The target is a LIM zinc-binding domain-containing protein from Protostomia.

Target sequence: MSSGGESPIIGMCHKCGEKVLGEGSGCTAMEKVYHIQCFTCHICHIELRGKPFYAMDGKPYCEDDYLNTLEKCCVCEKPILDRILRATGKPYHPNCFTCVVCSKSLDGIPFTVDATNQIHCIDDFHKKFAPRCCVCREPIVPEPGKTETVRVVALDRSFHVSCYKCEYLCHNWG

Starting binder: GRREELIREVEMYRRDLSYIEDEKYAGRKRELERIARELLAALRRARSEGELDRIAERLYDARRDLRRLMRDVGPMWAKELQ

Structure prediction before any mutation:
């Protein structure tokens, strides 16, 4: 027997805006009242009565759809469930973050990105894109164990230091 | 306009964050709450679209971190009314 009054209004359904009336017709979640049939996953619309759910932006999601909101590897498009490697503003599985040329994993290894946003290990990037010495025509790359490239630049042309000295001497022999 | 929309998004983030009651995660919850306060303060001071862009990027990252935290916390269950 109701002792409170003339109408057993439990609350206003946050989904449909209509009154929730009577025993067993509603539920609470996220500090809001809902009809049982209105408390459904925001994506797939299954009823969430008696099921686990997650909140996002005040809306309920079933577990499967909520997990699909987690970051996905930009290479394989599958959810990243463990450690996320972030590079170039994009998420990767560590094993999906590889050099486009040699396919070596670059997790924890220096890398660079070309103009088309392709990922390279440092060695392959230099072989492909480094300035070429205008004398020997080989790439000008850092010495082993070093990160800096040492070169001579004259009149918009690039030289190995040794090749520039050779060019100077050859012209002077004359 | 855009400022007010971002404020609403931060407020929704704070509301979702408030559903976490497990003390095991209190430290992570406090950090995300701190970020929300910093974002609201930055929104009040912002004077350019570039500043709003940076705030929006930071909010995107915070919302992602919240989703992962909620996954770690685990699901909720509706309480049926009598």

Nothing here is measured in a lab: every structure and every outcome is a computer prediction.

## Round 1: Asp16 and the tail's tip

What happens when the binder takes asparagine in place of both Asp16 and Glu80, serine in place of Leu81 and leucine in place of Gln82? The predicted loss is large, with no reliable placement on the target. In the starting design, Leu81 rests against the target's Ile10 and Gly26 to Thr28, and Glu80 pairs with its Arg49. Removing a greasy anchor and a salt bridge together may be too much.

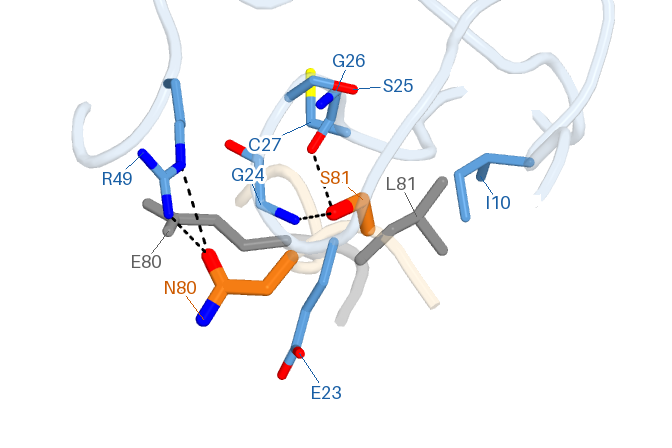
Serine in place of Leu81 and asparagine in place of Glu80 near target Ile10, Cys27 and Arg49, with old side chains gray, new ones orange and target residues blue. In every panel, a dashed line is a polar contact in that particular model; only those that persist from model to model count as bonds in the text.

## Round 2: Gly74 and Met76

How does the binder fare with valine in place of Gly74 and lysine in place of Met76? It ranks far lower, and its bound position becomes uncertain. Met76 ordinarily covers target Phe53, Tyr54 and Ala55, a nonpolar patch that probably suits a charge poorly. Valine may also restrict a bend that glycine allows.

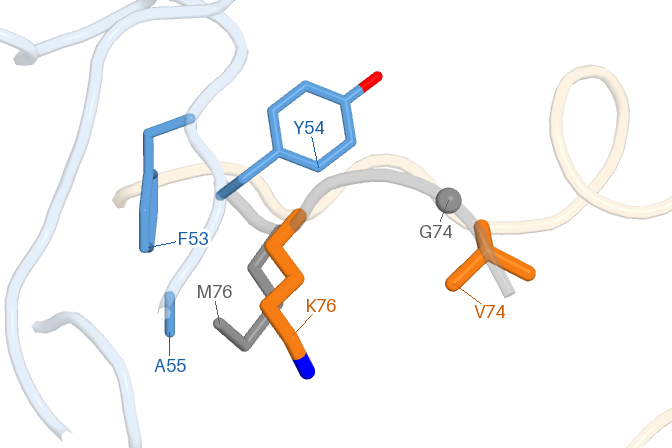
Lysine in place of Met76 and valine in place of Gly74, beside target Phe53, Tyr54 and Ala55.

## Round 3: Arg68 and Gly74

What about tyrosine in place of Arg68 and proline in place of Gly74? The pair is predicted to impair binding severely, leaving no trustworthy complex. Arg68 normally hydrogen-bonds to the backbone of target Ile80 and leans on Ile84. Gly74 only grazes the target, so any harm from proline probably comes through loop shape.

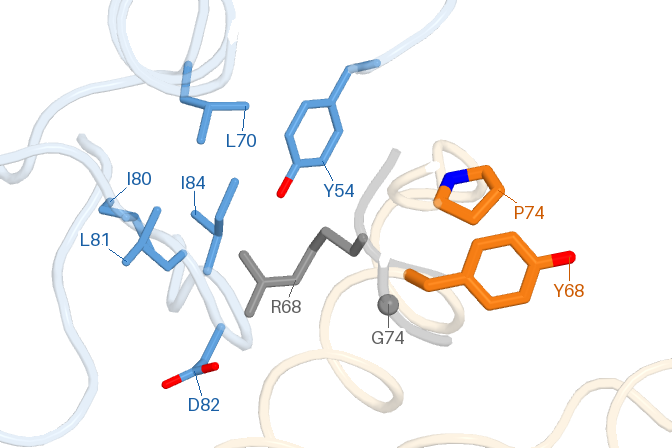
Tyrosine in place of Arg68 and proline in place of Gly74, with target Tyr54, Ile80 and Ile84.

## Round 4: Leu66 and Lys79

Do phenylalanine in place of Leu66 and tyrosine in place of Lys79 matter? They are expected to hurt greatly, and no dependable binding mode emerges. The old contacts do not explain this: Leu66 hardly reaches target Tyr66, and Lys79 holds target Thr28 through backbone atoms that tyrosine also has.

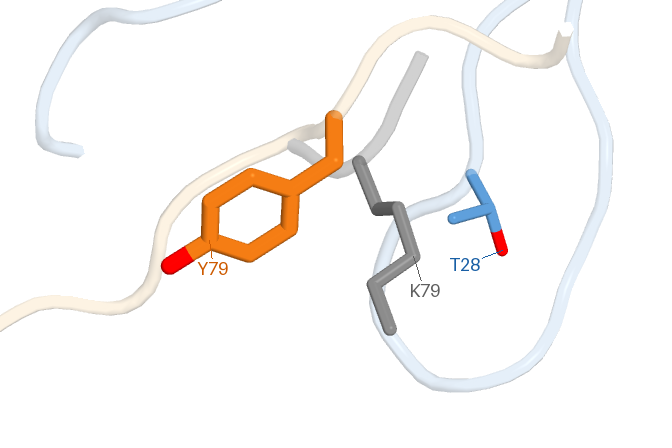
Tyrosine in place of Lys79, beside target Thr28.

## Round 5: Asp16, Arg68, Trp77 and Leu81

What follows from glutamine in place of Asp16, alanine in place of Arg68, tyrosine in place of Trp77 and phenylalanine in place of Leu81? The design ranks lower. Tyr77 keeps tryptophan's partners, and Phe81 additionally reaches target Val20 and Val33. However, Ala68 releases target Ile80 and Ile84, and Gln16 bonds to the target backbone at Ala55 instead of Asp57 and Gly58. Losses along the helices may outweigh the tail's extra packing.

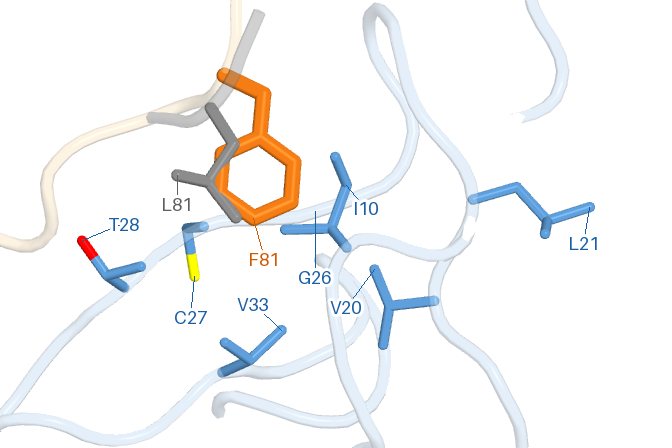
Phenylalanine in place of Leu81, among target Ile10, Val20, Cys27 and Val33.

## Round 6: Met12 and Trp77

What does lysine in place of both Met12 and Trp77 do? It is predicted to be deleterious. Lys12 settles against target Asp57, but Lys77 only skims target Gly50, Lys51 and Pro52, where tryptophan lay. A flexible, charged chain probably replaces that flat ring poorly.

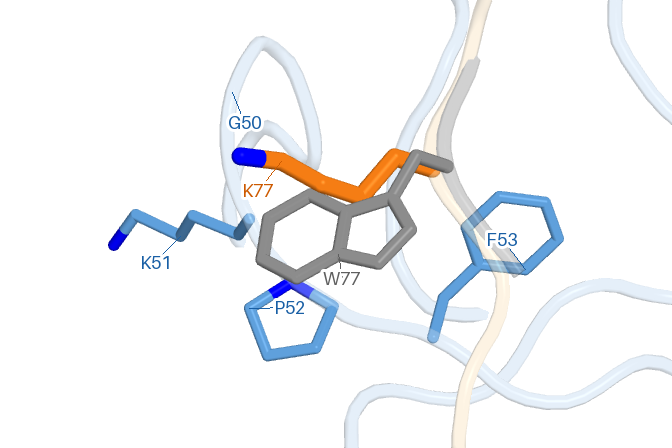
Lysine in place of Trp77, by target Gly50 to Phe53.

## Round 7: Arg64 and the tail

How do lysine in place of Arg64, isoleucine in place of Ala78, leucine in place of Glu80 and glutamate in place of Gln82 combine? They give a predicted loss. Ile78 adds contact with target Arg49 and Phe53, and Lys64 moves from target Glu71 to Leu81 and Asp82. Leu80 meets target Ile36 but cannot pair with Arg49, a cost the new packing may not repay.

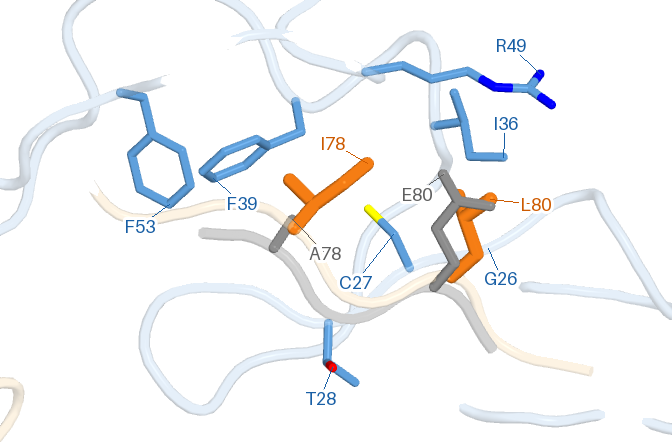
Isoleucine in place of Ala78 and leucine in place of Glu80, near target Ile36, Phe39, Arg49 and Phe53.

## Round 8: Pro75 and positions 78 to 80

What if the tail carries arginine in place of Pro75, tyrosine in place of Ala78, glutamine in place of Lys79 and asparagine in place of Glu80? It ranks much lower and cannot be placed reliably. Ala78 normally tucks against target Cys27 and Phe39, where tyrosine may not fit. The changes also remove the proline lying on target Pro52 and Tyr54, and the charge facing Arg49.

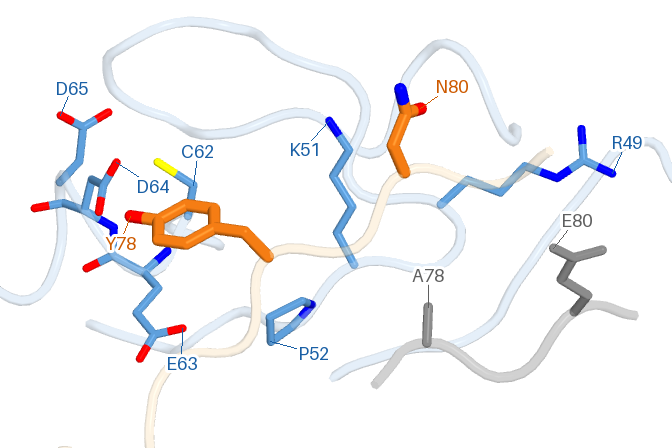
Tyrosine in place of Ala78 and asparagine in place of Glu80, overlaid on the earlier pose near target Arg49, Lys51 and Pro52.

## Round 9: Tyr19 and Gln82

Where do aspartate in place of Tyr19 and glutamate in place of Gln82 leave the design? They are expected to hurt. Tyr19 covers target Met30 and Ala55, whereas the short, charged Asp19 finds no lasting partner. Position 82 stays peripheral, so lost nonpolar contact is the likelier cause.

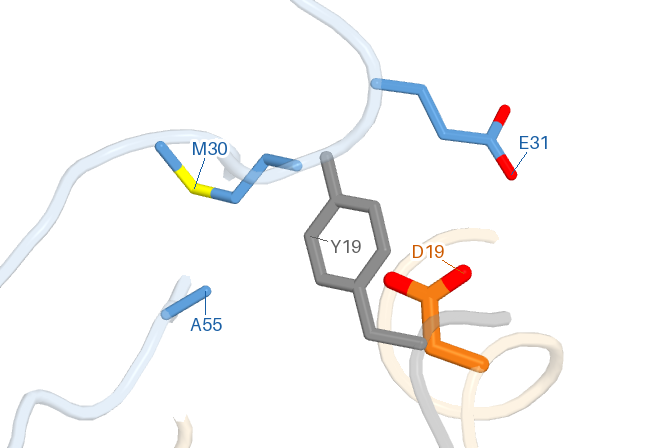
Aspartate in place of Tyr19, with target Met30, Glu31 and Ala55.

## Round 10: Asp16 and Arg63

What comes of glutamate in place of Asp16 and histidine in place of Arg63? Together they are predicted to impair binding. Glu16 remains near the like-charged target Asp57 and drops the bond to Gly58, while His63 gives up the salt bridge to Asp57. Binder Arg67 also loses contacts, suggesting a wider loosening.

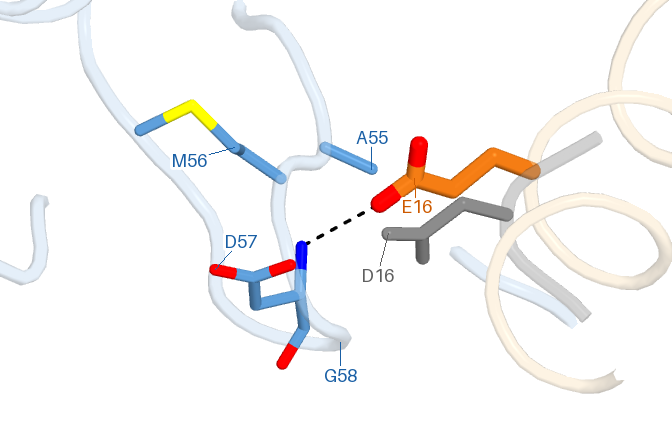
Glutamate in place of Asp16, beside target Ala55 to Gly58.

## Round 11: Trp77 and Leu81

How does the design respond to valine in place of Trp77 and arginine in place of Leu81? It suffers a large predicted loss. Val77 retains target Gly50 but no longer covers Lys51 or Pro52. Arg81 preserves the backbone bonds, yet brings a charge against target Ile10, probably an unfavorable match.

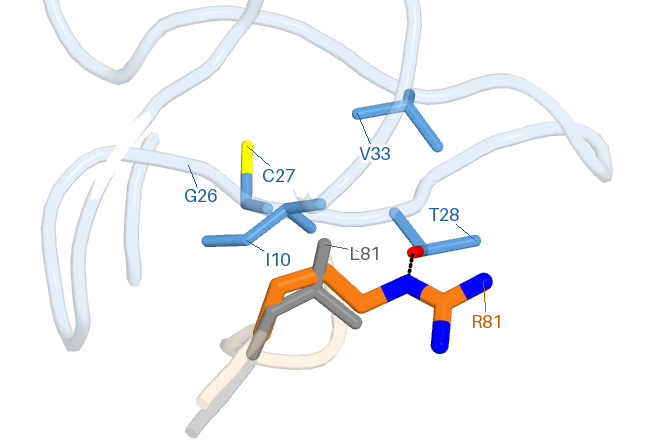
Arginine in place of Leu81, near target Ile10, Cys27 and Thr28.

## Round 12: Arg63 and Trp77

What about glutamate in place of Arg63 with phenylalanine in place of Trp77? This pair is predicted to improve binding, and the variant becomes the current lead. Phe77 keeps a ring on target Lys51 and Pro52, while Glu63 loses the bridge to target Asp57. The gain may be indirect: binder Arg64 leaves the like-charged target Arg86 and bonds to the target backbone at Leu81 and Asp82, and binder Asp16 no longer crowds Asp57's charge.

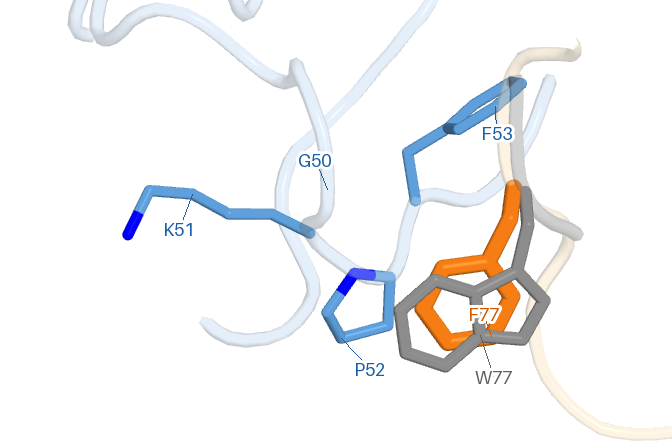
Phenylalanine in place of Trp77, by target Gly50 to Phe53.

## Round 13: Tyr19, Arg68, Met70 and Gly74

What happens to the current lead with leucine in place of each of Tyr19, Met70 and Gly74, plus asparagine in place of Arg68? It ranks far lower, without a credible bound arrangement. In the lead, Arg68 pairs with target Asp82, and Met70 lies against target Tyr54 and Tyr66. Disturbing these contacts or stiffening the loop could each contribute.

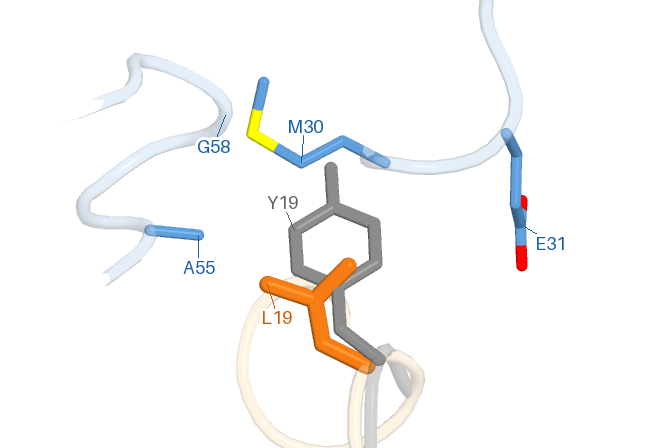
Leucine in place of Tyr19, overlaid on the earlier pose near target Met30, Ala55 and Gly58.

## Round 14: Phe77 and Leu81

How do glutamine in place of Phe77 and proline in place of Leu81 fare? They are predicted to be deleterious. Gln77 merely brushes the surface the ring covered. Pro81 still meets target Ile10, but the backbone bonds to target Gly24 and Gly26 disappear, plausibly in part because proline has no amide hydrogen to donate.

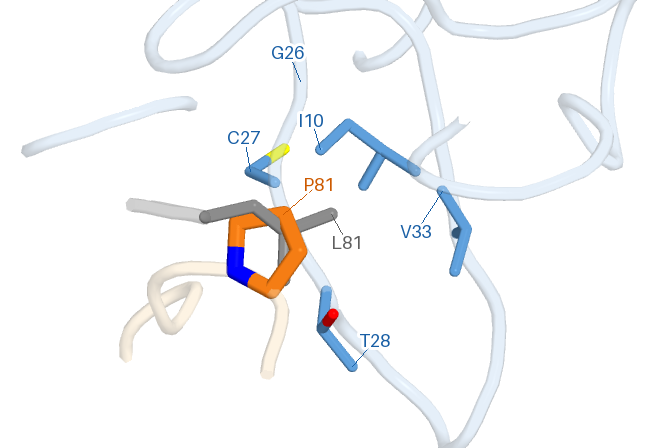
Proline in place of Leu81, with target Ile10, Gly26 and Cys27.

## Round 15: Tyr19 and positions 78 to 80

What results from histidine in place of Tyr19, leucine in place of Ala78, arginine in place of Lys79 and aspartate in place of Glu80? The set is expected to hurt badly. The tail keeps most partners, including target Thr28 and Arg49. But His19 lets go of target Met30, Ala55 and Gly58, and binder Arg64 loses bonds to the target backbone, so the trouble may lie in the helices.

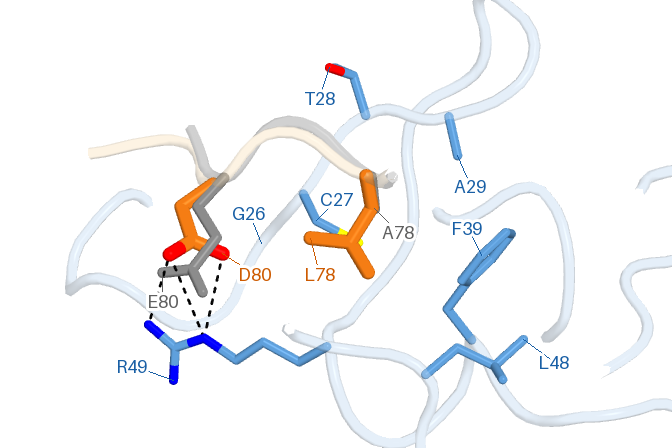
Leucine in place of Ala78 and aspartate in place of Glu80, near target Cys27, Phe39 and Arg49.

## Round 16: Along the third helix

What if the binder has alanine in place of Gly50, arginine in place of Glu63, glutamine in place of Arg64 and isoleucine in place of Arg71? The result is a predicted gain, and all four changes join Phe77 in the current lead.

Ile71 lies against target Tyr66, Leu67 and Leu70, a fitting nonpolar surface, whereas arginine touched target Leu81. Gln64 bonds to the target backbone at Thr69 and Glu71 instead of Ile80 to Asp82. Arg63 regains target Asp57, and binder Asp61 now pairs with target Arg86, while Ala50 makes no lasting contact. The helix seems better seated, though no single change can take the credit.

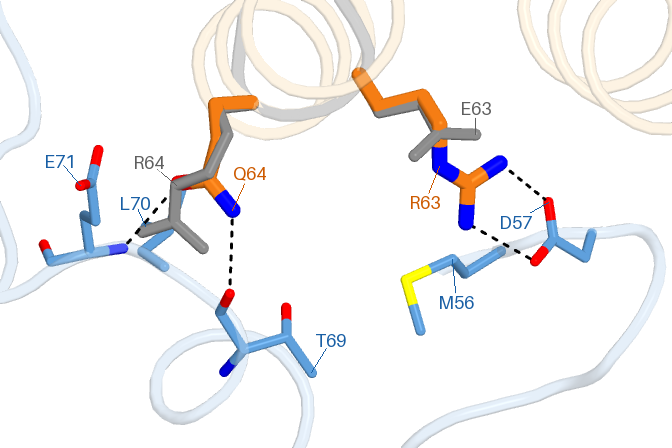
Glutamine in place of Arg64 and arginine in place of Glu63, with the old binder overlaid on the new pose near target Asp57, Thr69 and Glu71.

## Round 17: Tyr19 and Ala78

What do leucine in place of Tyr19 and valine in place of Ala78 bring? They are predicted to be about neutral, so the current lead stays. Leu19 keeps target Met30 but loses Ala55, while Val78 adds target Phe53 to Cys27 and Phe39. Both nonpolar changes may be tolerated, or their effects may cancel.

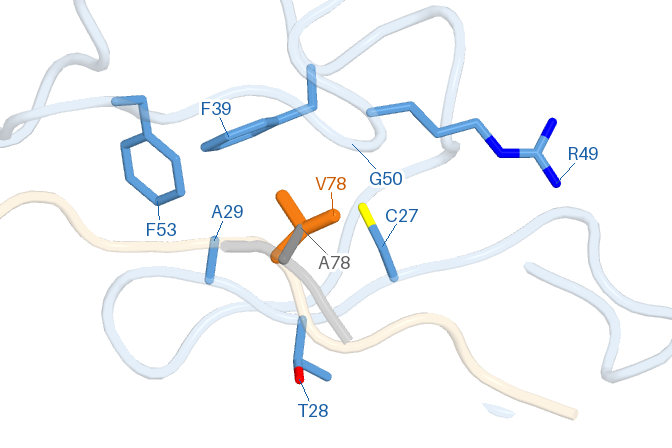
Valine in place of Ala78, among target Cys27, Phe39 and Phe53.

## Round 18: Met12, Arg63, Arg68 and Pro75

How does the current lead take leucine in place of Met12, asparagine in place of Arg63, histidine in place of Arg68 and leucine in place of Pro75? Predicted binding falls sharply, and no convincing complex forms. In the lead, Met12 and Arg63 meet target Asp57, Arg68 bonds to target Ile80, and Pro75 rests on target Pro52 and Tyr54. Several supports probably weaken at once.

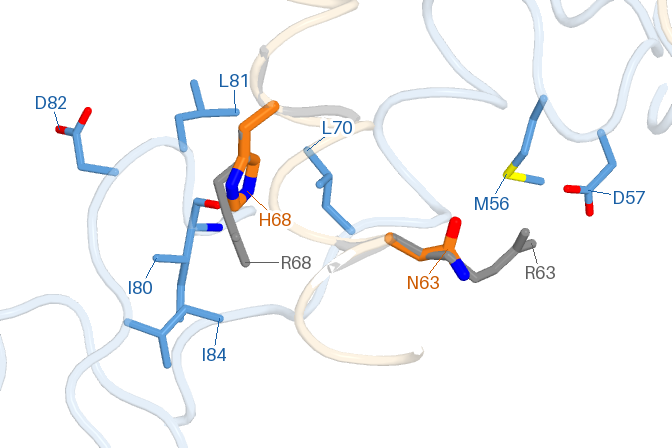
Histidine in place of Arg68 and asparagine in place of Arg63, overlaid on the earlier pose near target Asp57, Ile80 and Ile84.

## What the predictions favor

The best design comes from round 16 and ranks far above the start. It carries alanine in place of Gly50, glutamine in place of Arg64, isoleucine in place of Arg71 and phenylalanine in place of Trp77.

Final binder: GRREELIREVEMYRRDLSYIEDEKYAGRKRELERIARELLAALRRARSEAELDRIAERLYDARQDLRRLMIDVGPMFAKELQ

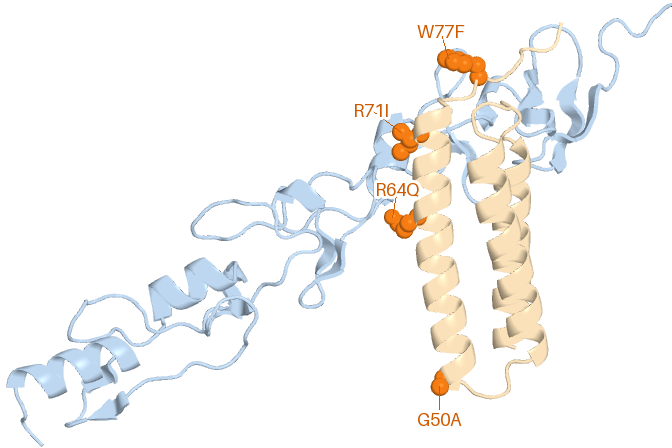
The whole final complex, with the target pale blue, the binder pale orange and side chains that differ from the start as orange spheres.

Since changes always come in groups, each preference is an inference. The predictions favor a binder tail whose backbone pairs with target Phe53, Thr28, Gly26 and Gly24. Along that tail, they favor nonpolar Pro75, Met76 and Leu81, phenylalanine at 77, a small nonpolar residue at 78, and an acid at 80 facing target Arg49.

On the binder's helices, they favor Asp16, Gln64 and Arg68 for hydrogen bonds to the target backbone, tyrosine or possibly leucine at 19 against target Met30, and isoleucine at 71 against target Tyr66, Leu67 and Leu70. Binder Arg63 pairs with target Asp57, though one improved design manages without it.

Designs rank lower when they put polar or charged side chains at binder positions 19, 76 or 81, remove the ring at 77, or replace Arg68, Gly74 or Pro75. The predictions also discourage proline at 81, where the tail's backbone bonds to the target.